# A Nanobody Against a RadC-like JAB Domain Protein

An arginine sits in a loop of the target, a RadC-like JAB domain-containing protein from Eubacteriales. Its long side chain ends in a flat, positively charged group, and the surface around it is assembled from helix, strand and loop. A script made swaps in a 116-residue nanobody directed at this protein, and each candidate was compared with the parent, the best design up to that point. All structures and outcomes described here were predicted by computation, and none was measured.

Target sequence: MQNEHELEVVNVRLVREPSLYSETPLNTPQAITELMADELSKYDREVMCVLNMKTNGQCINMNIASMGAINHTLISPREIFKSAILANASHVILLHNHRRKGMLTY

Starting nanobody: QVQLVESGGGLVQPRGSLRLSCAASGFTVSKALTSWYRQAPGKEREMVSTIMGSIPFPNYSDSVKGRFTISRDNAKNTVYLHMNSLKPEDTAVYYCNASRKGLNPWGQGTQVTVSS

The predicted pose of the binder on its target:
Amino acid sequence: MQNEHELEVVNVRLVREPSLYSETPLNTPQAITELMADELSKYDREVMCVLNMKTNGQCINMNIASMGAINHTLISPREIFKSAILANASHVILLHNHRRKGMLTY
Amino acid sequence: QVQLVESGGGLVQPRGSLRLSCAASGFTVSKALTSWYRQAPGKEREMVSTIMGSIPFPNYSDSVKGRFTISRDNAKNTVYLHMNSLKPEDTAVYYCNASRKGLNPWGQGTQVTVSS
């Protein structure tokens, strides 16, 4: 139980993970989405990726927003947009291993 | 022969730490999505943490974020779960699973018991 005389204080930040590597350049959203679609198609569990985008269309970074429970990935808008807000993305591209793609602008 | 073997479970006091290992054989662990699940008595098996194959990107359930860390050692073909700040609620049998097309093995589990 939480101490009634205390309020937890936190910081919010993105945590960097090892970078995605490709033999071919990852300088377009299409190159990134093609690589990730191939990777995600190899799994029988649902995975949702969020590409955080600059206004000029370049990719800032990528977040794996959800990886599946035993039966299905439970995906909420909150989980999708956490990294986009922290990255100051202008819009996102969504990748799902049912080949779902989408763009949402903030 | 495709196999996953969990180890490292045991009895630990609250706020203690354990490292679980999931040693894979018969396939390359870096080519599969590897997950830790747990099942407490009378409850459904739940996801704890997952790490992707070609991109070793980790993910965690809300109940363990900030306390558990998943990692992979490709040279040893092994995935680890580093558990810190353990609570009695973490008591469960922990299972390792690997997933890729045509392949979905489970380990037999390792017991973790957190007691005061």

Numbering runs sequentially along each chain and follows no antibody scheme. The starting nanobody could not be placed on the target with confidence.

## Met52 to Phe and Phe57 to Met

Here Met52 to Phe and Phe57 to Met kept predicted binding about steady. Exchanging an aromatic ring and a flexible thioether within CDR2 left the binder without a reliable position on the target, and the parent was retained.

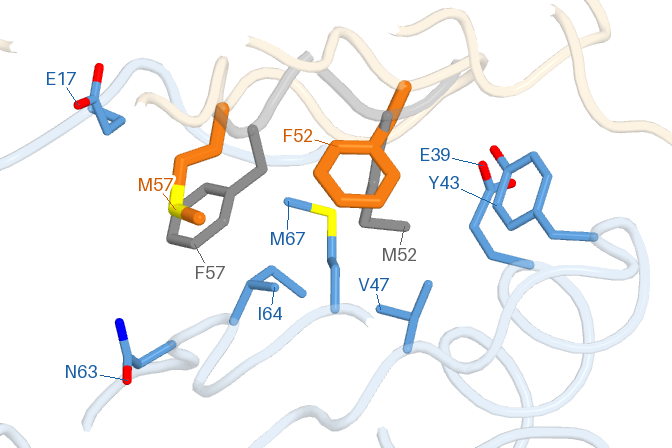
Met52 to Phe and Phe57 to Met, with old side chains gray, new ones orange, and target residues including Glu39, Tyr43 and Ile64 blue. Throughout, dashed lines are the polar contacts of just the one model drawn; the text goes by what most predictions agree on, which may be fewer bonds.

## Phe57 to Tyr and Asn97 to Asp

With Phe57 to Tyr and Asn97 to Asp, recognition of the target was predicted to deteriorate. The swaps added a hydroxyl to CDR2 and a negative charge to CDR3. Neither candidate nor parent settled into a trustworthy complex, so contacts could not explain the decline.

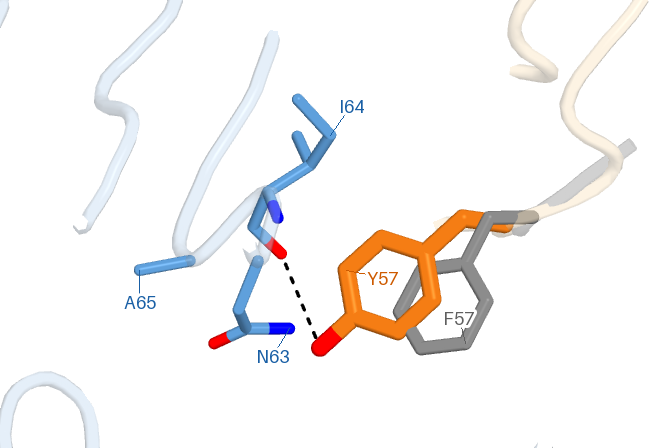
Phe57 to Tyr near target Asn63, Ile64 and Ala65, with the old binder laid onto the new pose.

## Ser54 to Asp and Pro56 to Ser

After Ser54 to Asp and Pro56 to Ser, the binder was expected to bind more loosely. CDR2 gained a charge and lost a rigid proline, but its placement remained uncertain, as did the cause.

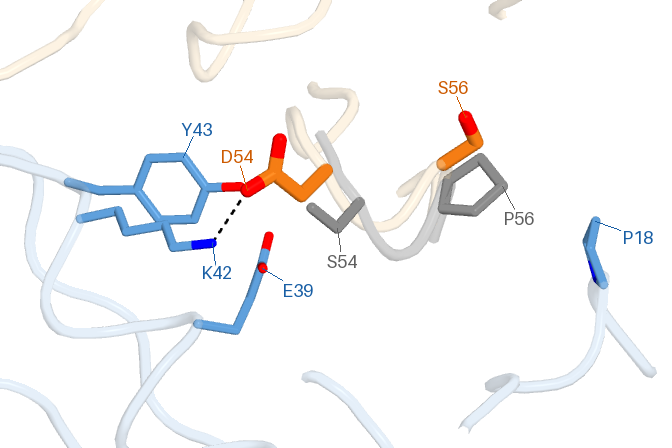
Ser54 to Asp and Pro56 to Ser near target Pro18, Glu39, Lys42 and Tyr43.

## Pro56 to Ala and Phe57 to Leu

Calculations indicated that Pro56 to Ala with Phe57 to Leu was roughly neutral toward complex formation. Replacing both rings with aliphatic side chains produced no well-defined interface, and the starting design remained the parent.

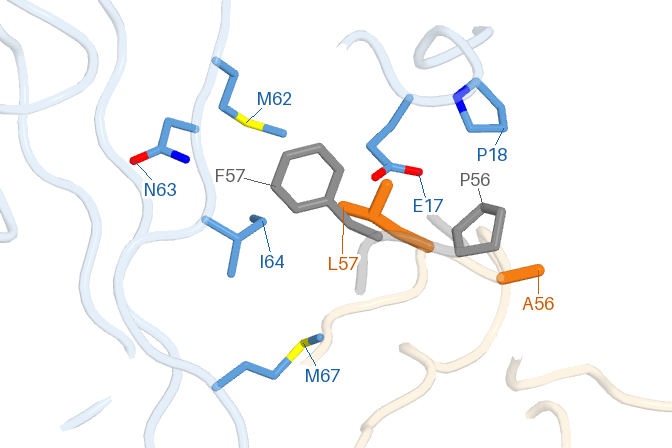
Pro56 to Ala and Phe57 to Leu near target Glu17, Pro18, Met62 and Ile64.

## Phe57 to Ile and Asn104 to Asp

The candidate carrying Phe57 to Ile and Asn104 to Asp was predicted to be a far stronger binder, and it became the parent. A definite complex emerged. Ile57 in CDR2 lay against the target's Met36 and Ile64, while Asp104 in CDR3 formed a salt bridge with the target's loop arginine, Arg45. A branched hydrocarbon plausibly suited the nonpolar patch between helix and strand, and a carboxylate suited the arginine. Because the swaps arrived together, neither could claim the gain alone.

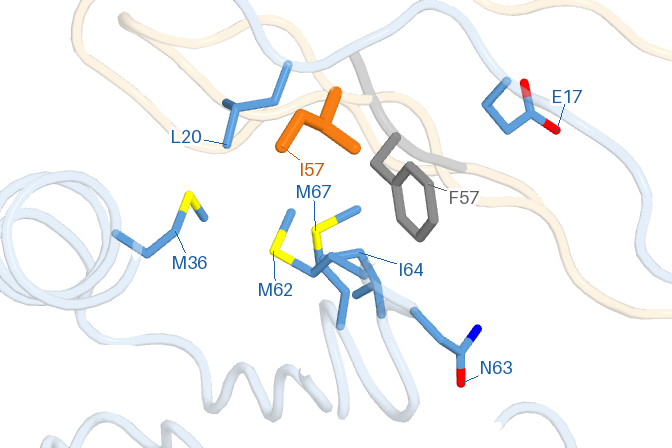
Phe57 to Ile among target Leu20, Met36, Met62 and Ile64.

## Ile57 to Leu and Asp104 to Pro

Here Ile57 to Leu and Asp104 to Pro sharply lowered predicted binding. The complex became indeterminate again. Proline had no charge to offer target Arg45, and leucine moved the branch point of the side chain that had met target Met36 and Ile64. Either change could have been responsible.

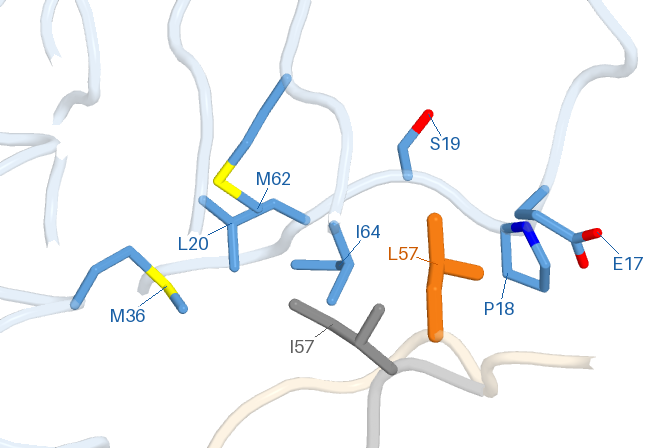
Ile57 to Leu near target Leu20, Met36 and Ile64, with the candidate laid onto the parent's pose.

## Ile55 to Tyr

With Ile55 to Tyr, recognition was predicted to improve, and the swap was carried forward. Like isoleucine, this CDR2 tyrosine rested on target Leu20, Leu35 and Glu39, although its backbone no longer hydrogen-bonded to Glu39. The broad ring with its polar tip may have better covered this partly greasy, partly charged patch. Elsewhere, the binder's own Arg45 replaced its Trp106 against target Ile70.

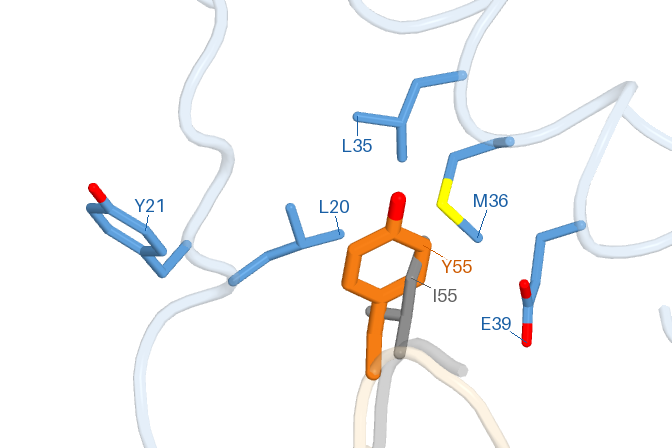
Ile55 to Tyr beside target Leu20, Tyr21, Leu35 and Glu39.

## Asn59 to Ala and Lys101 to Leu

After Asn59 to Ala and Lys101 to Leu, the binder was expected to hold less tightly. In CDR2, Ala59 still touched target Met67 but lost the hydrogen bond to the backbone of target Ile64. In CDR3, Leu101 kept the main-chain hydrogen bond with target Lys42 and added packing against it. That packing may have been too little to repay the lost bond or the lysine's charge.

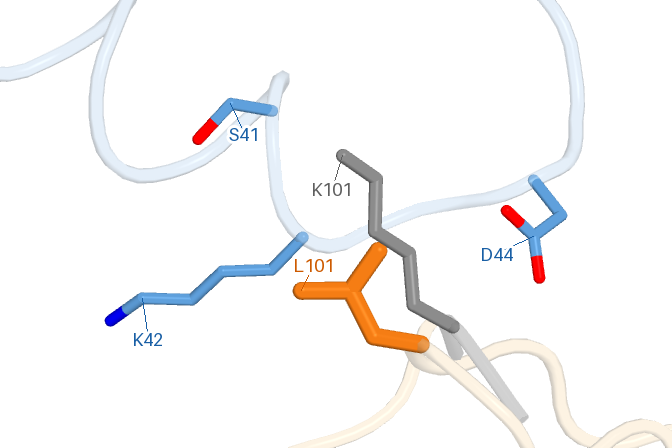
Lys101 to Leu beside target Ser41, Lys42 and Asp44.

## Ser99 to Asp and Lys101 to Tyr

Calculations indicated that Ser99 to Asp with Lys101 to Tyr strongly disfavored complex formation. No dependable arrangement survived these CDR3 swaps. The parent's Ser99 had nestled against target Arg45 and hydrogen-bonded to the backbone there and at Asp44. An aspartate might have been repelled by Asp44, or the tyrosine might have crowded the same target loop.

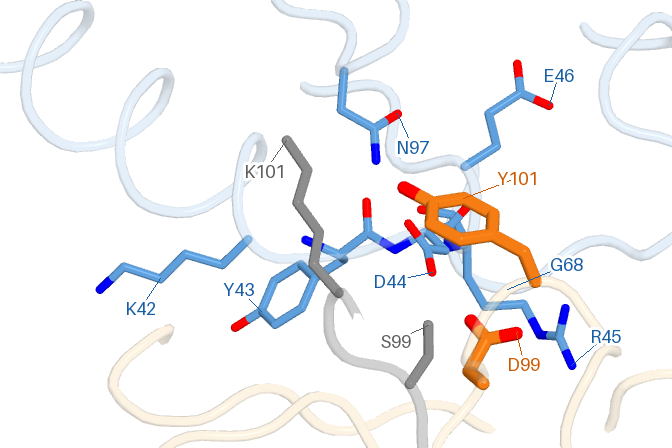
Ser99 to Asp and Lys101 to Tyr near target Lys42, Tyr43, Asp44 and Arg45, with the candidate laid onto the parent's pose.

## Ile51 to Val

As a variant of the parent, Ile51 to Val was a weaker predicted binder. This CDR2 isoleucine had only grazed target Met67, and the shorter valine made no lasting contact with the target. So faint a contact hardly explained the result, and the missing carbon may instead have helped support the loop.

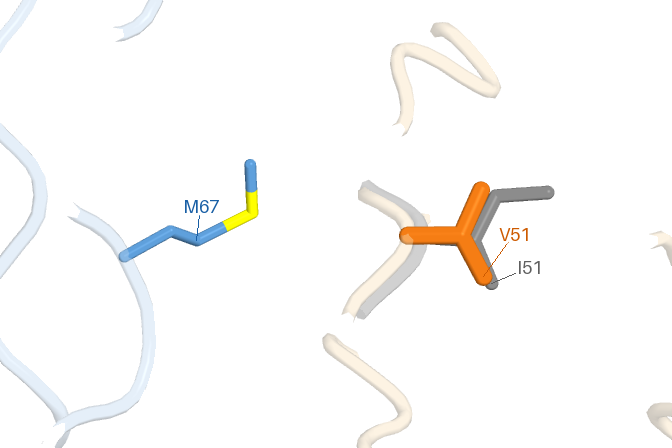
Ile51 to Val near target Met67.

## Tyr55 to Ile and Pro58 to Lys

Here Tyr55 to Ile and Pro58 to Lys lowered computed binding. Ile55 reached target Leu20 but not Leu35 or Glu39, and Lys58 gave up proline's contact with target Glu17 to merely brush Met67. Binder Met52 and Ser54 also lost contacts with the target helix, suggesting that CDR2 had shifted. Gains elsewhere, including a salt bridge from binder Asp62 to target Lys82, did not compensate.

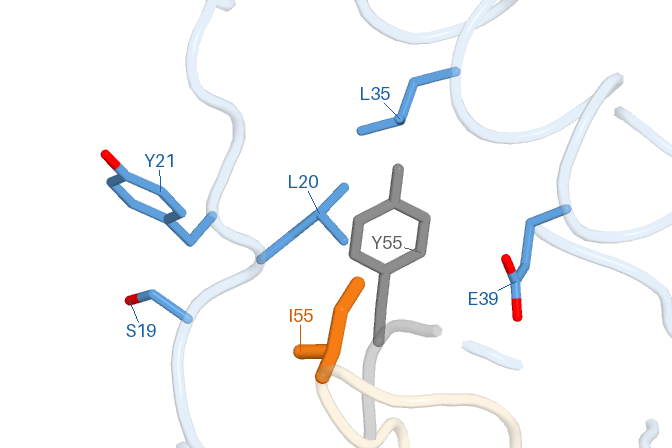
Tyr55 to Ile beside target Leu20, Leu35 and Glu39.

## Ala32 to Met and Asn59 to Phe

With Ala32 to Met and Asn59 to Phe, recognition was predicted to improve, and this candidate became the parent. Phe59 traded asparagine's hydrogen bond for broad contact along the target strand from Ile64 through Met67. Met32 in CDR1 only skimmed target Tyr43, as alanine had. The ring was therefore the likelier contributor, though it was not tested alone. Meanwhile, binder Lys101 gained packing against target Lys42, and binder Ser99 lost its hydrogen bonds to the target backbone.

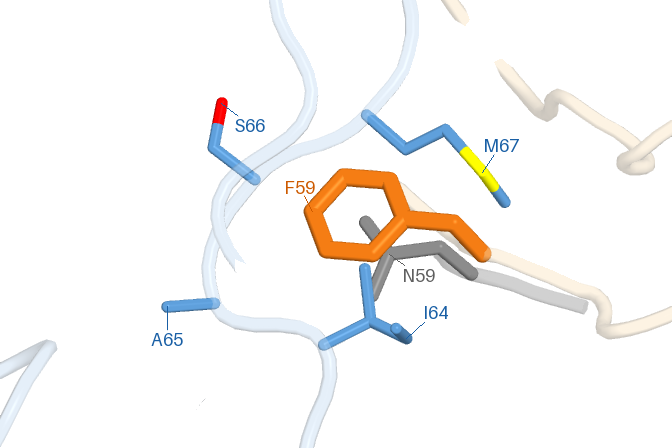
Asn59 to Phe alongside target Ile64, Ala65, Ser66 and Met67.

## Leu33 to Val and Ser35 to Arg

After Leu33 to Val and Ser35 to Arg, the binder was expected to bind far more loosely. Its position on the target became uncertain. In the parent's CDR1, Leu33 had lain against target Tyr43, Arg45 and Met67, while Ser35 just reached target Gly68. Valine may have been too short, and the new arginine probably brought bulk and like charge close to target Arg45.

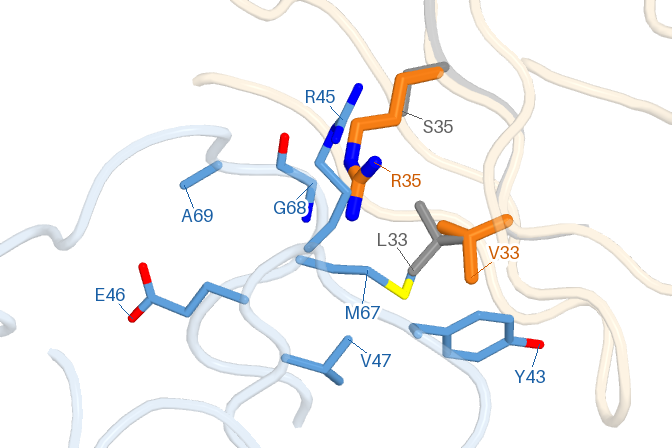
Leu33 to Val and Ser35 to Arg near target Tyr43, Arg45, Met67 and Gly68, with the candidate laid onto the parent's pose.

## Asn97 to Trp and Lys101 to Arg

Calculations indicated that Asn97 to Trp with Lys101 to Arg greatly disfavored complex formation. The candidate had no convincing fit. Asn97 had hydrogen-bonded to target Arg45, and Lys101 had engaged target Ser41, Lys42 and Tyr43. Since arginine preserved lysine's charge, the bulky tryptophan was the more obvious suspect, but the effects were not separated.

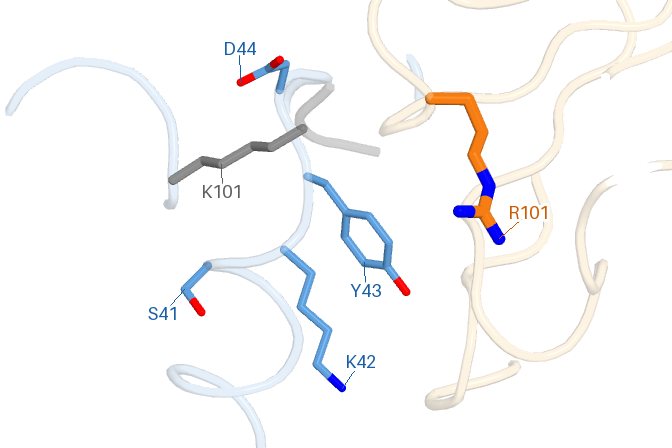
Lys101 to Arg near target Ser41, Lys42 and Tyr43, with the candidate laid onto the parent's pose.

## Leu33 to Gln

As a variant of the parent, Leu33 to Gln was a much weaker predicted binder. Glutamine still met target Tyr43 and Met67 but no longer Arg45, and binder Met52 parted from target Met36. This lone swap suggested that a polar amide was a poor substitute for hydrocarbon amid an aromatic ring, a methionine and an arginine's long stem.

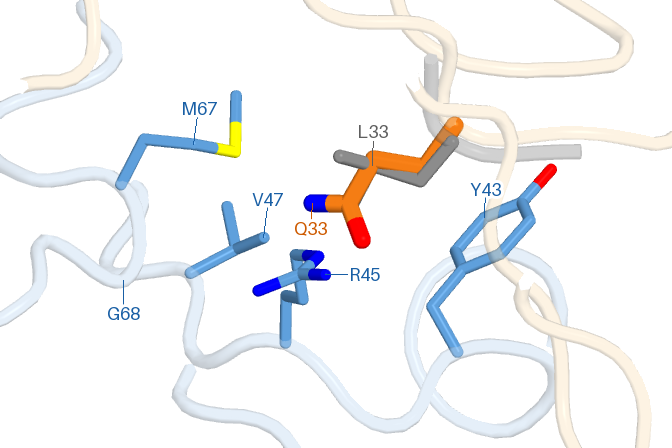
Leu33 to Gln among target Tyr43, Arg45, Val47 and Met67.

## Ser35 to Ile and Ser54 to Gly

Here Ser35 to Ile and Ser54 to Gly reduced modelled binding. Gly54 kept its backbone hydrogen bond to target Glu39 but lacked the one made by serine's hydroxyl. Ile35 gained contact with target Arg45, yet the binder's framework Tyr37 lost its hold on target Gly68 and Ile70. Both the missing hydroxyl and the added bulk may have contributed.

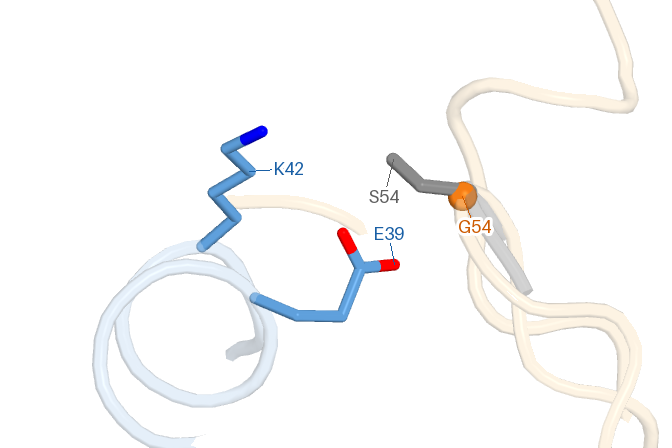
Ser54 to Gly beside target Glu39 and Lys42.

## Gly53 to Leu and Phe59 to Ser

With Gly53 to Leu and Phe59 to Ser, recognition was predicted to deteriorate severely. The binder could no longer be placed reliably. The backbone of Gly53 had hydrogen-bonded to target Tyr43, a close approach that leucine could have obstructed. Serine was also probably too small to cover the target strand as Phe59 had.

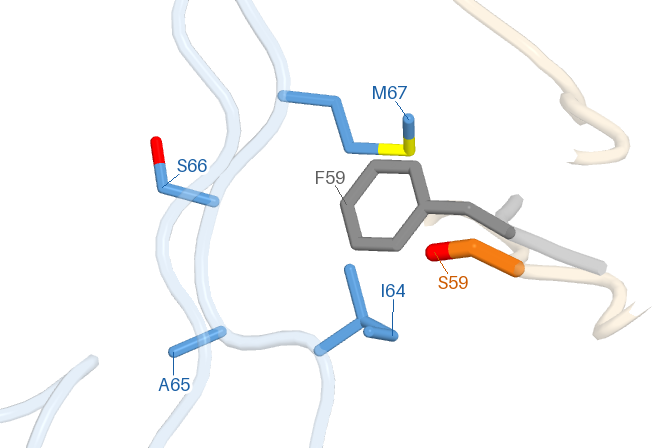
Phe59 to Ser alongside target Ile64, Ala65, Ser66 and Met67.

## Thr50 to Ala and Asp104 to Asn

After Thr50 to Ala and Asp104 to Asn, looser binding was expected. Ala50 in CDR2 still touched target Met67 but lost the hydrogen bond to its backbone and the contact with Gly68. Asn104 reduced the salt bridge with target Arg45 to a hydrogen bond, and binder Tyr37 again let go of target Gly68 and Ile70. Each swap gave up a polar interaction that probably mattered.

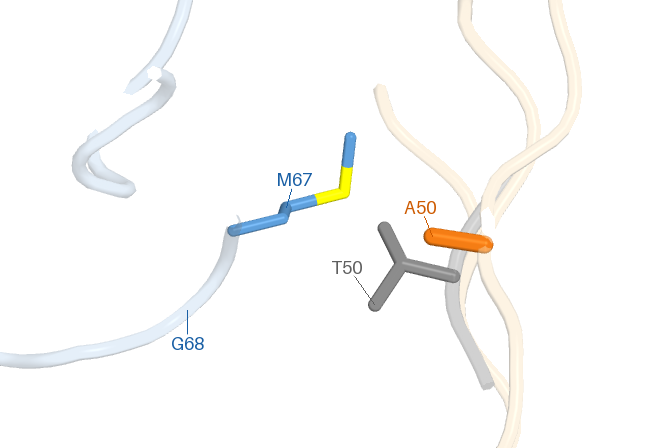
Thr50 to Ala beside target Met67 and Gly68.

## Ser35 to Asp

Calculations indicated that Ser35 to Asp strongly disfavored complex formation. Asp35 formed a salt bridge with target Arg45, but binder Tyr37 lost its hydrogen bonds to that arginine and to the backbone of target Gly68. Binder Leu33 also slipped off target Met67. The carboxylate apparently disrupted a network worth more than the new ion pair.

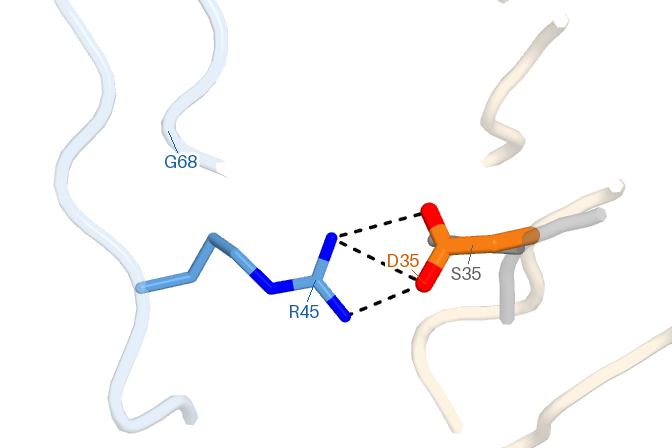
Ser35 to Asp beside target Arg45 and Gly68.

## The resulting design

The best design came from the Ala32 to Met and Asn59 to Phe candidate, which inherited Phe57 to Ile, Asn104 to Asp and Ile55 to Tyr. It was predicted to bind far better than the starting nanobody, through a confidently modelled interface.

Final sequence: QVQLVESGGGLVQPRGSLRLSCAASGFTVSKMLTSWYRQAPGKEREMVSTIMGSYPIPFYSDSVKGRFTISRDNAKNTVYLHMNSLKPEDTAVYYCNASRKGLDPWGQGTQVTVSS

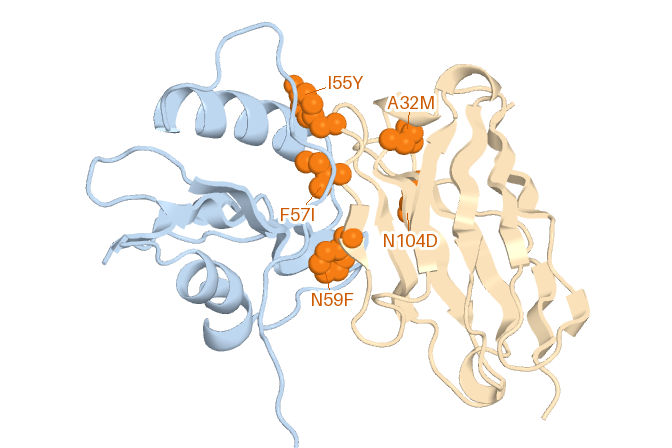
The whole final complex, with the target pale blue, the binder pale orange, and side chains that differ from the start as orange spheres.

## What the target asked of a binder

The predictions favored surrounding target Arg45 with complementary partners: a carboxylate at binder position 104, hydrogen bonds from Tyr37 and Asn97, and packing from the nonpolar Leu33 and small Ser99.

Along the target strand from Ile64 to Gly68, they favored a branched Ile57, an aromatic Phe59 and a hydroxyl-bearing Thr50. Around target Glu39 and Tyr43, the preferred binder offered the broad Tyr55, flexible Met52, compact Gly53 and hydrogen-bonding Ser54, with Lys101 against target Lys42. Many of these preferences rested on paired swaps or contacts alone, whereas those for Leu33, Ser35, Ile51 and Tyr55 were tested singly.

The predictions disfavored a polar residue at 33, a shorter one at 51, and bulk or charge at 35. Paired swaps also cautioned against large side chains at 53 and 97, aspartate at 99 and proline at 104. New contacts with target Arg45 were not favored when they came at the expense of the interactions already around it.